User: The target is a GNAT acetyltransferase from the Rhizobium/Agrobacterium group.

Target sequence: MKEMCPVDIAPLGMSVVITPLRDPLAGGVMPLAEAARQEGYSHILRIAEEWSSGINRFERRGESLLGAHDQGLLIAVGGMTIEPTRADWLRMRRFYVSREYRGGGIGRRLAEYLLEHARSFTSVVTVHAGSDDASRFWQAMGFLPLTGESYTHTLRLT

Starting minibinder: NKKKKLIKELESELKVLKEQIKRFKKNVEKKAKAGKLTKEQIRRLINHLRSFEAFAKMMGSIIKELKK

Co-folded model of the target and the binder:
């Protein structure tokens, strides 16, 4: 349940705009990466590093990077890359929602946009969930857990 | 040279970040005055804003050191 509000007050996520994050630096990824680092996550800084070096700009067939902004300030990111172990599949990557914006469904909205996009490119999406909380999030999105692979969950698209 | 290019890039990024912070702060104040945010929502928005302000301050310090 989102944080409870009076009838005339919208949840924080209602003003959030989700769009492609075509230039992560101009989109505000560095302050968000520092917030993630303080929580022990390095994967958001990796967005900026790989974009700057040209190694990963989320430009191969089916790849995508989205940003969620609230009134112009970046509050979440999420993306997809080609699955390293299966070239015809995609993998969810680089998900982070600012601590202050959690519980409002923003991560779900990002994932839903990415899954809708993915339907034009693949029949399977993978993800590596690094925690029990992440595993529960992806299972709630319909992903099924598995063992024995470099990814921990899959979703077959219809 | 590489150092001068880096300084220009950081200054440009800092300018954009400061504009984003200013707009966010103005919009939060407007919503708060209109009674559209709970006290808890205001606290969470201000915490997020302060994280970005702290980063902007750090960028400014780095630029100042690079210009020495």
């Amino acid at each position: 349940m989102k944080e409870m509000c009076p009838v005339d007050i919208a949840p924080l996520g209602m003003s959030v705009v989700i769009t492609p994050l075509r230039d992560p630096l101009a989109g505000g990824v560095m302050p968000l990466a520092e917030a993630a680092r303080q929580e022990g996550y390095s994967h958001i800084l990796r967005i900026a590093e790989e974009w700057s070096s040209g190694i990963n700009r989320f430009e191969r067939r089916g790849e995508s990077l989205l940003g969620a902004h609230d009134q112009g300030l970046l509050i979440a990111v999420g993306g997809m890359t080609i699955e390293p172990t299966r070239a015809d599949w995609l993998r969810m990557r680089r998900f982070y929602v600012s601590r202050e914006y959690r519980g409002g469904g923003i991560g779900r909205r990002l994932a839903e946009y990415l899954l809708e996009h993915a339907r034009s490119f693949t029949s399977v999406v993978t993800v590596h969930a690094g925690s029990d909380d992440a595993s529960r999030f992806w299972q709630a999105m319909g992903f099924l857990p598995l063992t024995g692979e470099s990814y921990t969950h899959t979703l077959r698209l219809t | 040279n590489k150092k001068k290019k880096l300084i220009k890039e950081l200054e440009s990024e800092l300018k954009v970040l400061k504009e984003q912070i200013k707009r966010f702060k103005k919009n939060v104040e407007k919503k708060a005055k209109a009674g559209k945010l709970t006290k808890e929502q205001i606290r969470r928005l201000i915490n997020h804003l302060r994280s970005f302000e702290a980063f902007a301050k750090m960028m400014g310090s780095i630029i100042k050191e690079l210009k020495k």

Reply: All structures and outcomes here are computed predictions, not measurements.

User: In the binder's second helix, H48 sits against target L73, I75, E100 and Y101 and hydrogen-bonds to S98 and the L74 backbone. Does H48Y weaken binding?

Reply: Yes, it is predicted to, so H48 stays. The binder can no longer be placed reliably. Tyrosine may be too long for this site and unable to reproduce histidine's hydrogen bonds.

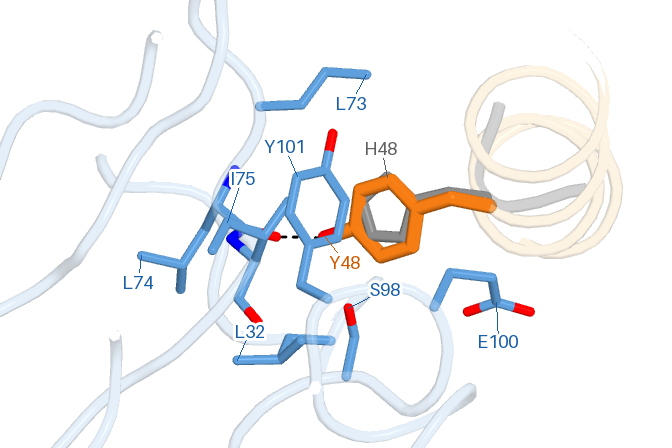
H48Y near target L73, L74, I75, S98, E100 and Y101, with the old side chain gray, the new one orange and target residues blue. These views use one predicted model apiece and draw its polar contacts as dashes; the discussion ignores those that don't recur across predictions.

User: Next door, binder N47 touches target E100. Would N47Y likely compromise the binder's hold?

Reply: Yes, the predicted hold is weaker, and N47 remains. No dependable binding arrangement emerges, perhaps because a bulky ring fits beside E100 less easily than a small polar amide.

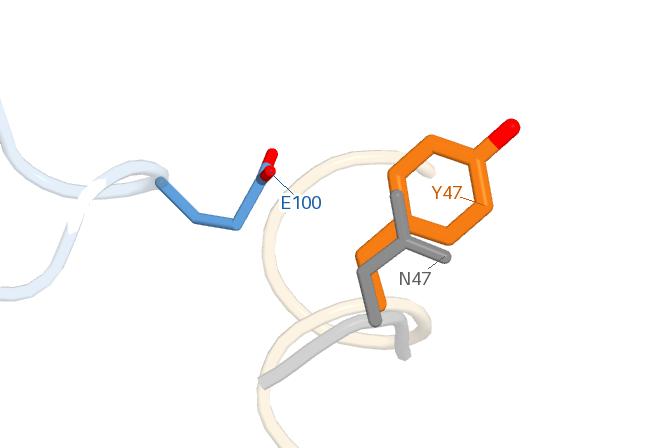
N47Y beside target E100.

User: On the same binder helix, R44 touches target L12 and E100 and hydrogen-bonds to the E100 and R102 backbones, while binder F52 meets target P31 and L73. State how R44K with F52W alters the interaction.

Reply: The predicted interaction is diminished, and both are dropped. The binder's position becomes uncertain. Lysine may lose arginine's hydrogen bonds, or tryptophan may crowd its site, but the effects cannot be separated.

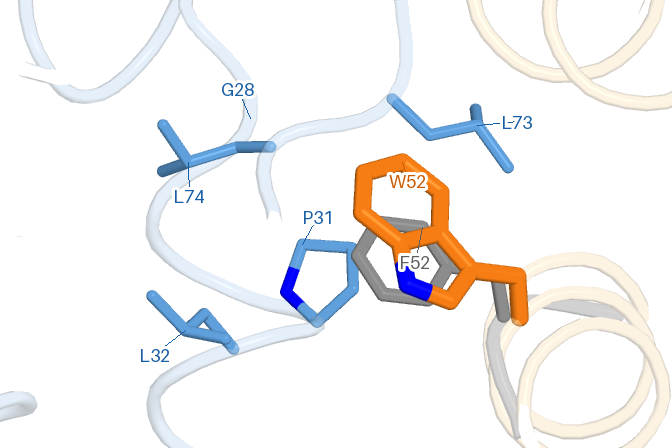
F52W among target G28, P31, L32, L73 and L74.

User: Q20, in the binder's first helix, hydrogen-bonds to the backbone of target A26. Give me a call on Q20A: keep, cut, or indifferent?

Reply: Cut; predicted binding worsens. The modelled complex is too uncertain to read, but alanine's side chain cannot make that bond, which may help seat the helix.

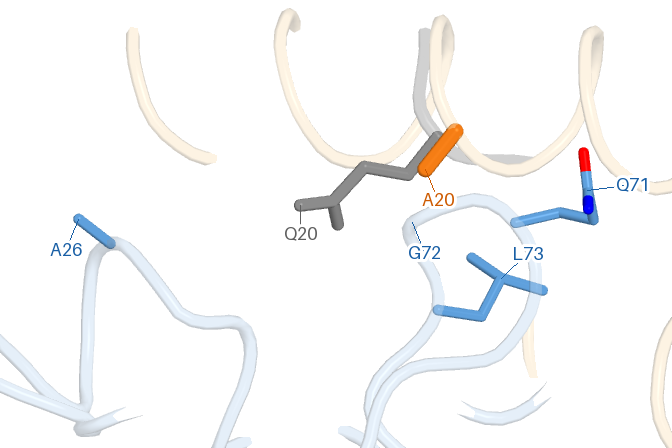
Q20A near target A26, Q71, G72 and L73.

User: F55, in the binder's second helix, rests on M30, P31 and E34 of a target helix. Does F55M weaken binding?

Reply: Yes, in the prediction it does, so the starting design stands. The variant has no well-defined placement. Flexible methionine probably covers this surface less well than a flat ring.

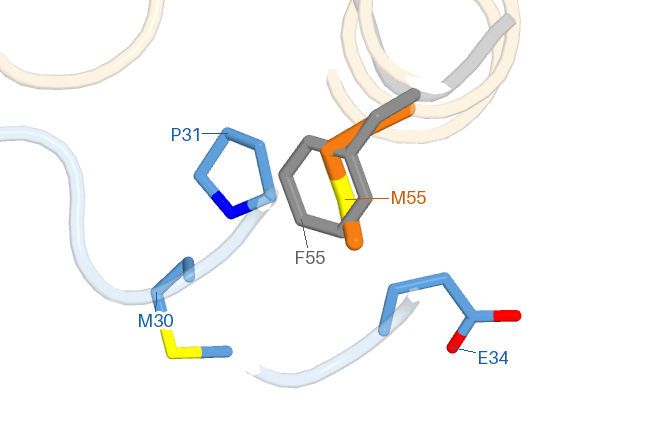
F55M against target M30, P31 and E34.

User: R23, in the binder's first helix, only grazes target Q71 and G72. Would R23T likely compromise the hold?

Reply: Unlikely; the hold is predicted to tighten, making this the best design so far. T23 just brushes Q71, so the contacts do not explain the gain.

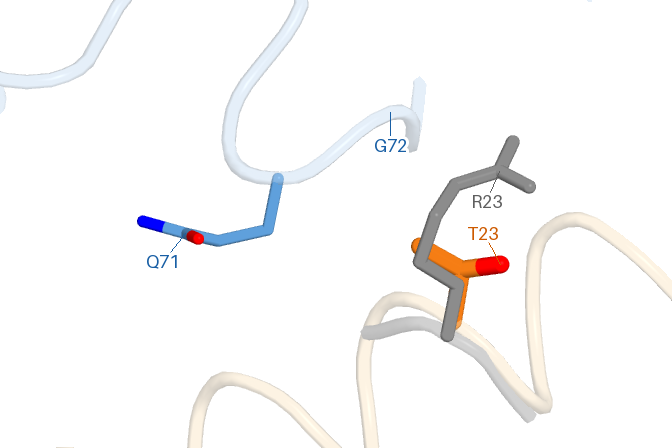
R23T beside target Q71 and G72.

User: Binder F24, in the first helix, lies against target D70, Q71 and L73. Binder L45, in the second, touches target L12 and Y101. State how F24Y with L45M alters the interaction.

Reply: The predicted interaction is greatly enhanced, and both substitutions join R23T. Y24 keeps the ring's contacts and adds a hydrogen bond to target Y101, while M45 touches L12 but no longer Y101. The new hydroxyl plausibly anchors the ring, and methionine may make room for it, though neither substitution can be credited alone.

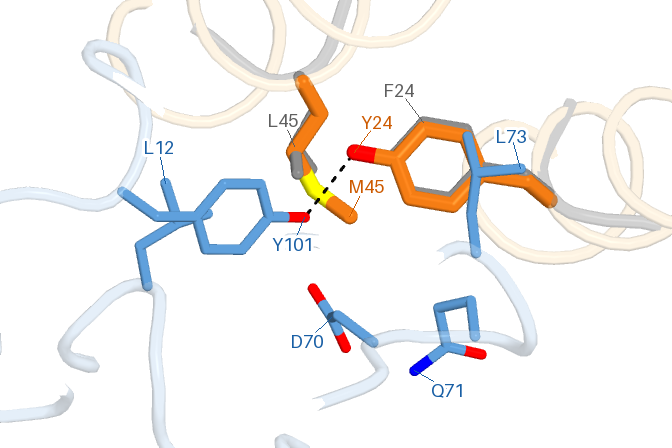
F24Y and L45M with target L12, D70, Q71, L73 and Y101.

User: L37, in the binder's loop, has no consistent contact with the target. Is L37I a keep, a cut, or indifferent?

Reply: Indifferent; predicted binding is about flat, so L37 stays. I37 skims target I9. Binder T38 also gains contact with I9, binder F52 with target L74, and binder R44 bonds to the target's R102 backbone, yet these additions bring no clear benefit.

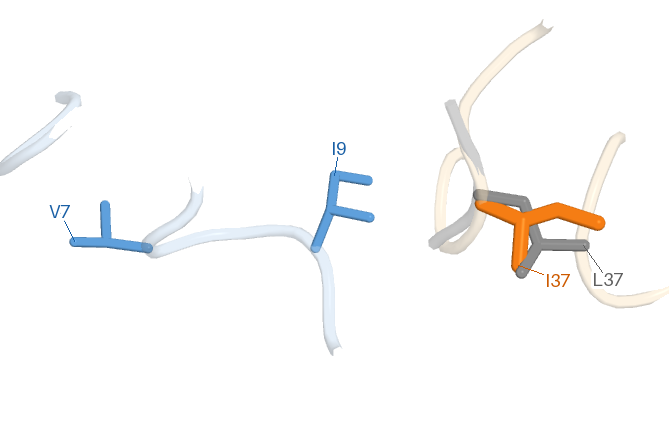
L37I near target V7 and I9.

User: E13, in the binder's first helix, leans on target L25. Does E13G weaken binding?

Reply: No, predicted binding looks about the same, and glycine is not adopted. G13 makes only glancing contact with target L25 and A26. Binder V16 now meets A26 while binder Q20 loses its bond there, so gains and losses may cancel.

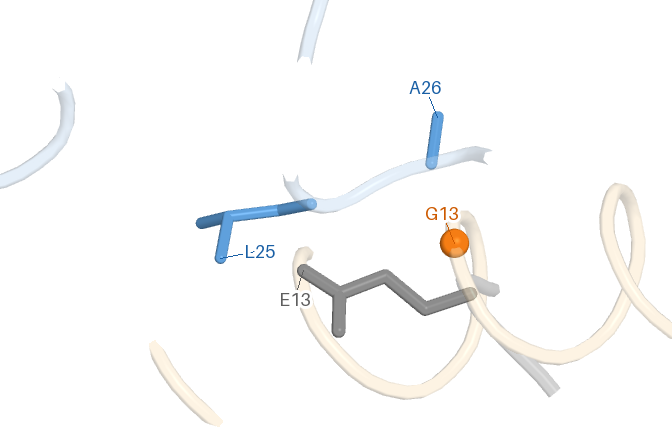
E13G near target L25 and A26.

User: Binder Y24 touches target D70, Q71 and L73 and bonds to Y101, and binder M45 touches target L12. Would Y24L with M45L likely compromise the hold?

Reply: Yes, the predicted hold is far weaker, so Y24 and M45 stay. No trustworthy placement remains. Leucine at 24 has neither ring nor hydroxyl, and since earlier designs dock with L45, losing the ring is the likelier cause of that uncertainty.

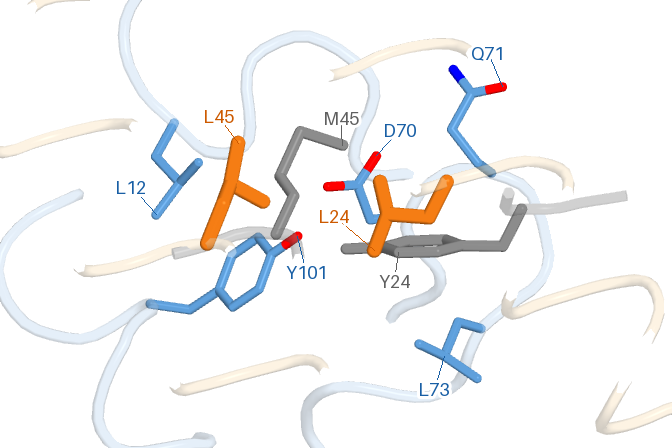
Y24L and M45L with target L12, D70, Q71, L73 and Y101.

User: Q41, early in the binder's second helix, touches target L12 and hydrogen-bonds to the A10 backbone. State how Q41H alters the interaction.

Reply: It leaves the predicted interaction essentially unaltered, and Q41 is retained. H41 lies against target P11 and L12 without the A10 bond, while binder R44 gains a bond to the target's R102 backbone. This looks like an even trade.

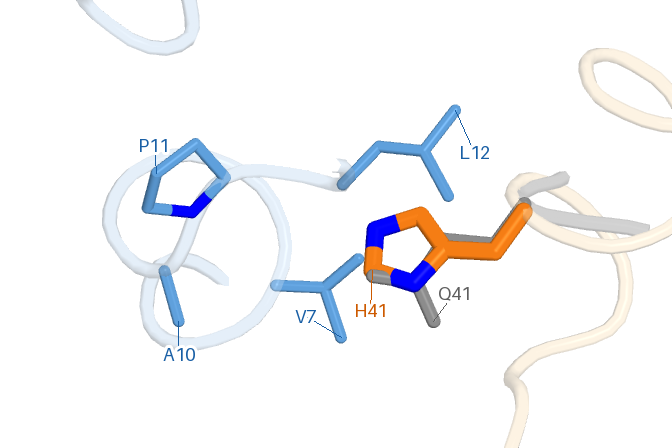
Q41H among target V7, A10, P11 and L12.

User: K31, in the binder's first helix, contacts target Q71. What is the call on K31F: keep, cut, or indifferent?

Reply: Cut; computed binding worsens. F31 still touches Q71, so the contacts offer no clear reason. This polar loop residue may simply suit lysine better than a hydrophobic ring.

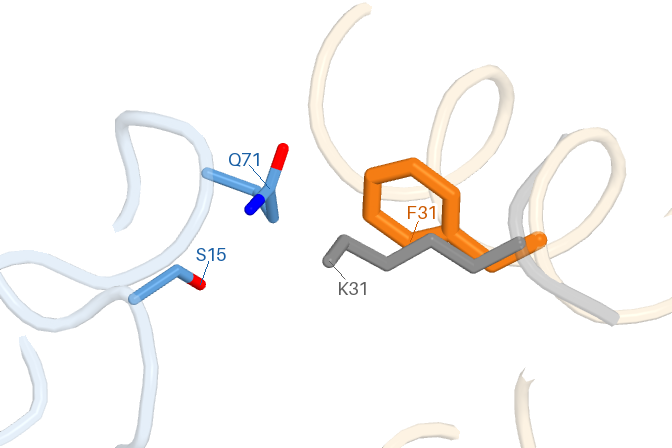
K31F near target S15 and Q71.

User: Back at binder E13, which rests on target L25, does E13I weaken binding?

Reply: No, it is predicted to strengthen it, and I13 enters the best design so far. It touches the same L25, probably giving that leucine a better hydrophobic partner. This fits the neutral result for glycine, which removes the charge but supplies no side chain to pack.

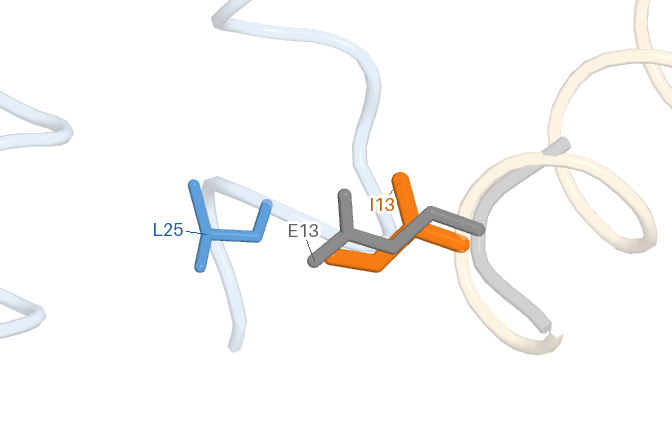
E13I beside target L25.

User: Binder H48 still touches target L73, I75, E100 and Y101 and bonds to S98 and the L74 backbone. Would H48I likely compromise the hold?

Reply: Yes, a looser hold is expected, so H48 stays. I48 keeps the packing partners but makes neither hydrogen bond. Binder Q20, K31 and F52 also lose their links to target A26, Q71 and L32, respectively. Together with H48Y, this suggests the site needs histidine's particular shape and polar atoms.

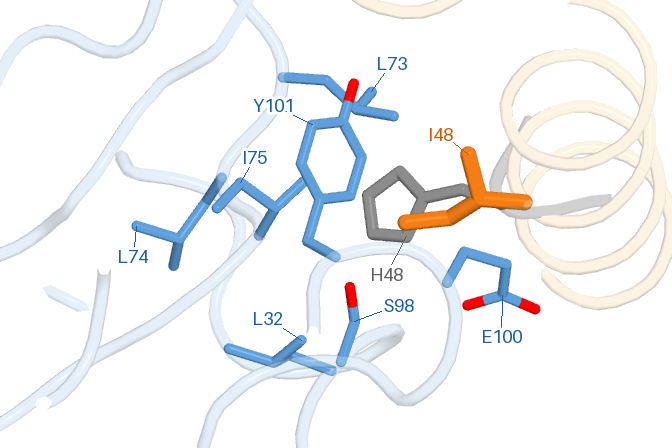
H48I among target L73, L74, I75, S98, E100 and Y101.

User: Binder F55 covers target M30, P31 and E34. State how F55W alters the interaction.

Reply: The modelled interaction is much the same, so F55 remains. W55 covers the same residues. Given methionine's poorer result, an aromatic face seems to matter here, while a larger one adds little.

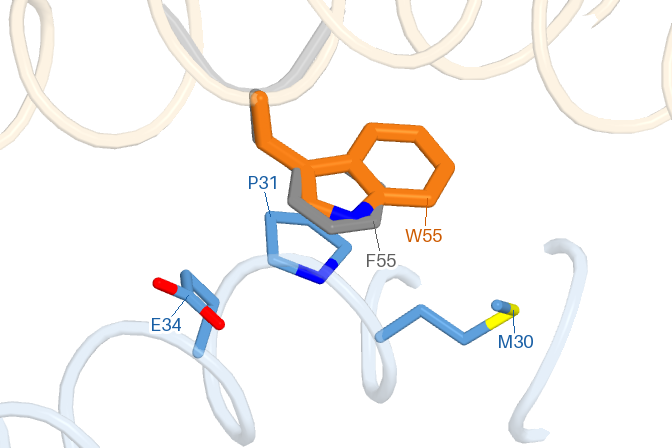
F55W against target M30, P31 and E34.

User: Binder Q20 bonds to the target's A26 backbone, and binder R44 touches target L12 and E100. Give me a call on Q20M with R44E: keep, cut, or indifferent?

Reply: Cut; predicted binding worsens sharply. M20 trades the hydrogen bond for contact with target G27, G28 and L73, and E44 still touches L12 and E100. Binder H48 loses its bond to target S98, and binder F52 loses target L32, although binder K31 gains a bond to target S15 and binder T38 meets target I9. Repulsion between E44 and target E100 is plausible, as is a cost for the missing A26 bond, but their shares are unknown.

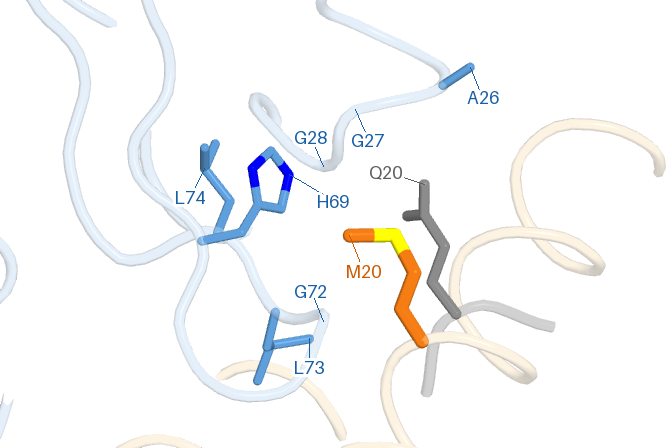
Q20M near target A26, G27, G28 and L73.

User: Which design is best overall, and what does this target want from a binder?

Reply: The best carries E13I, R23T, F24Y and L45M, and is predicted to bind far better than the start.

Its sequence: NKKKKLIKELESILKVLKEQIKTYKKNVEKKAKAGKLTKEQIRRMINHLRSFEAFAKMMGSIIKELKK

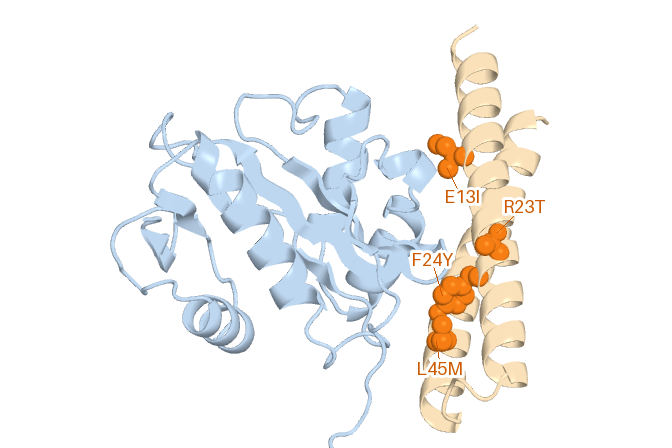
The final complex, with the target pale blue, the binder pale orange and side chains that differ from the start as orange spheres.

On the binder's second helix, the predictions favor histidine at 48, packing and hydrogen-bonding between target L74 and S98. They also favor aromatic faces around target P31, with phenylalanine at 52 and phenylalanine or tryptophan at 55.

On the binder's first helix, they favor isoleucine at 13 against target L25, glutamine at 20 reaching the target's A26 backbone, and threonine over arginine at 23. Tyrosine at 24, bonding to target Y101, is favored together with methionine at 45 on target L12.

They argue against replacing the binder's rings at 24 and 55 with aliphatic side chains, putting bulky aromatics at 31 or 47, and giving up the hydrogen bonds at 48. Less certainly, because it appears only in a paired substitution, they disfavor a negative charge at 44 facing target E100.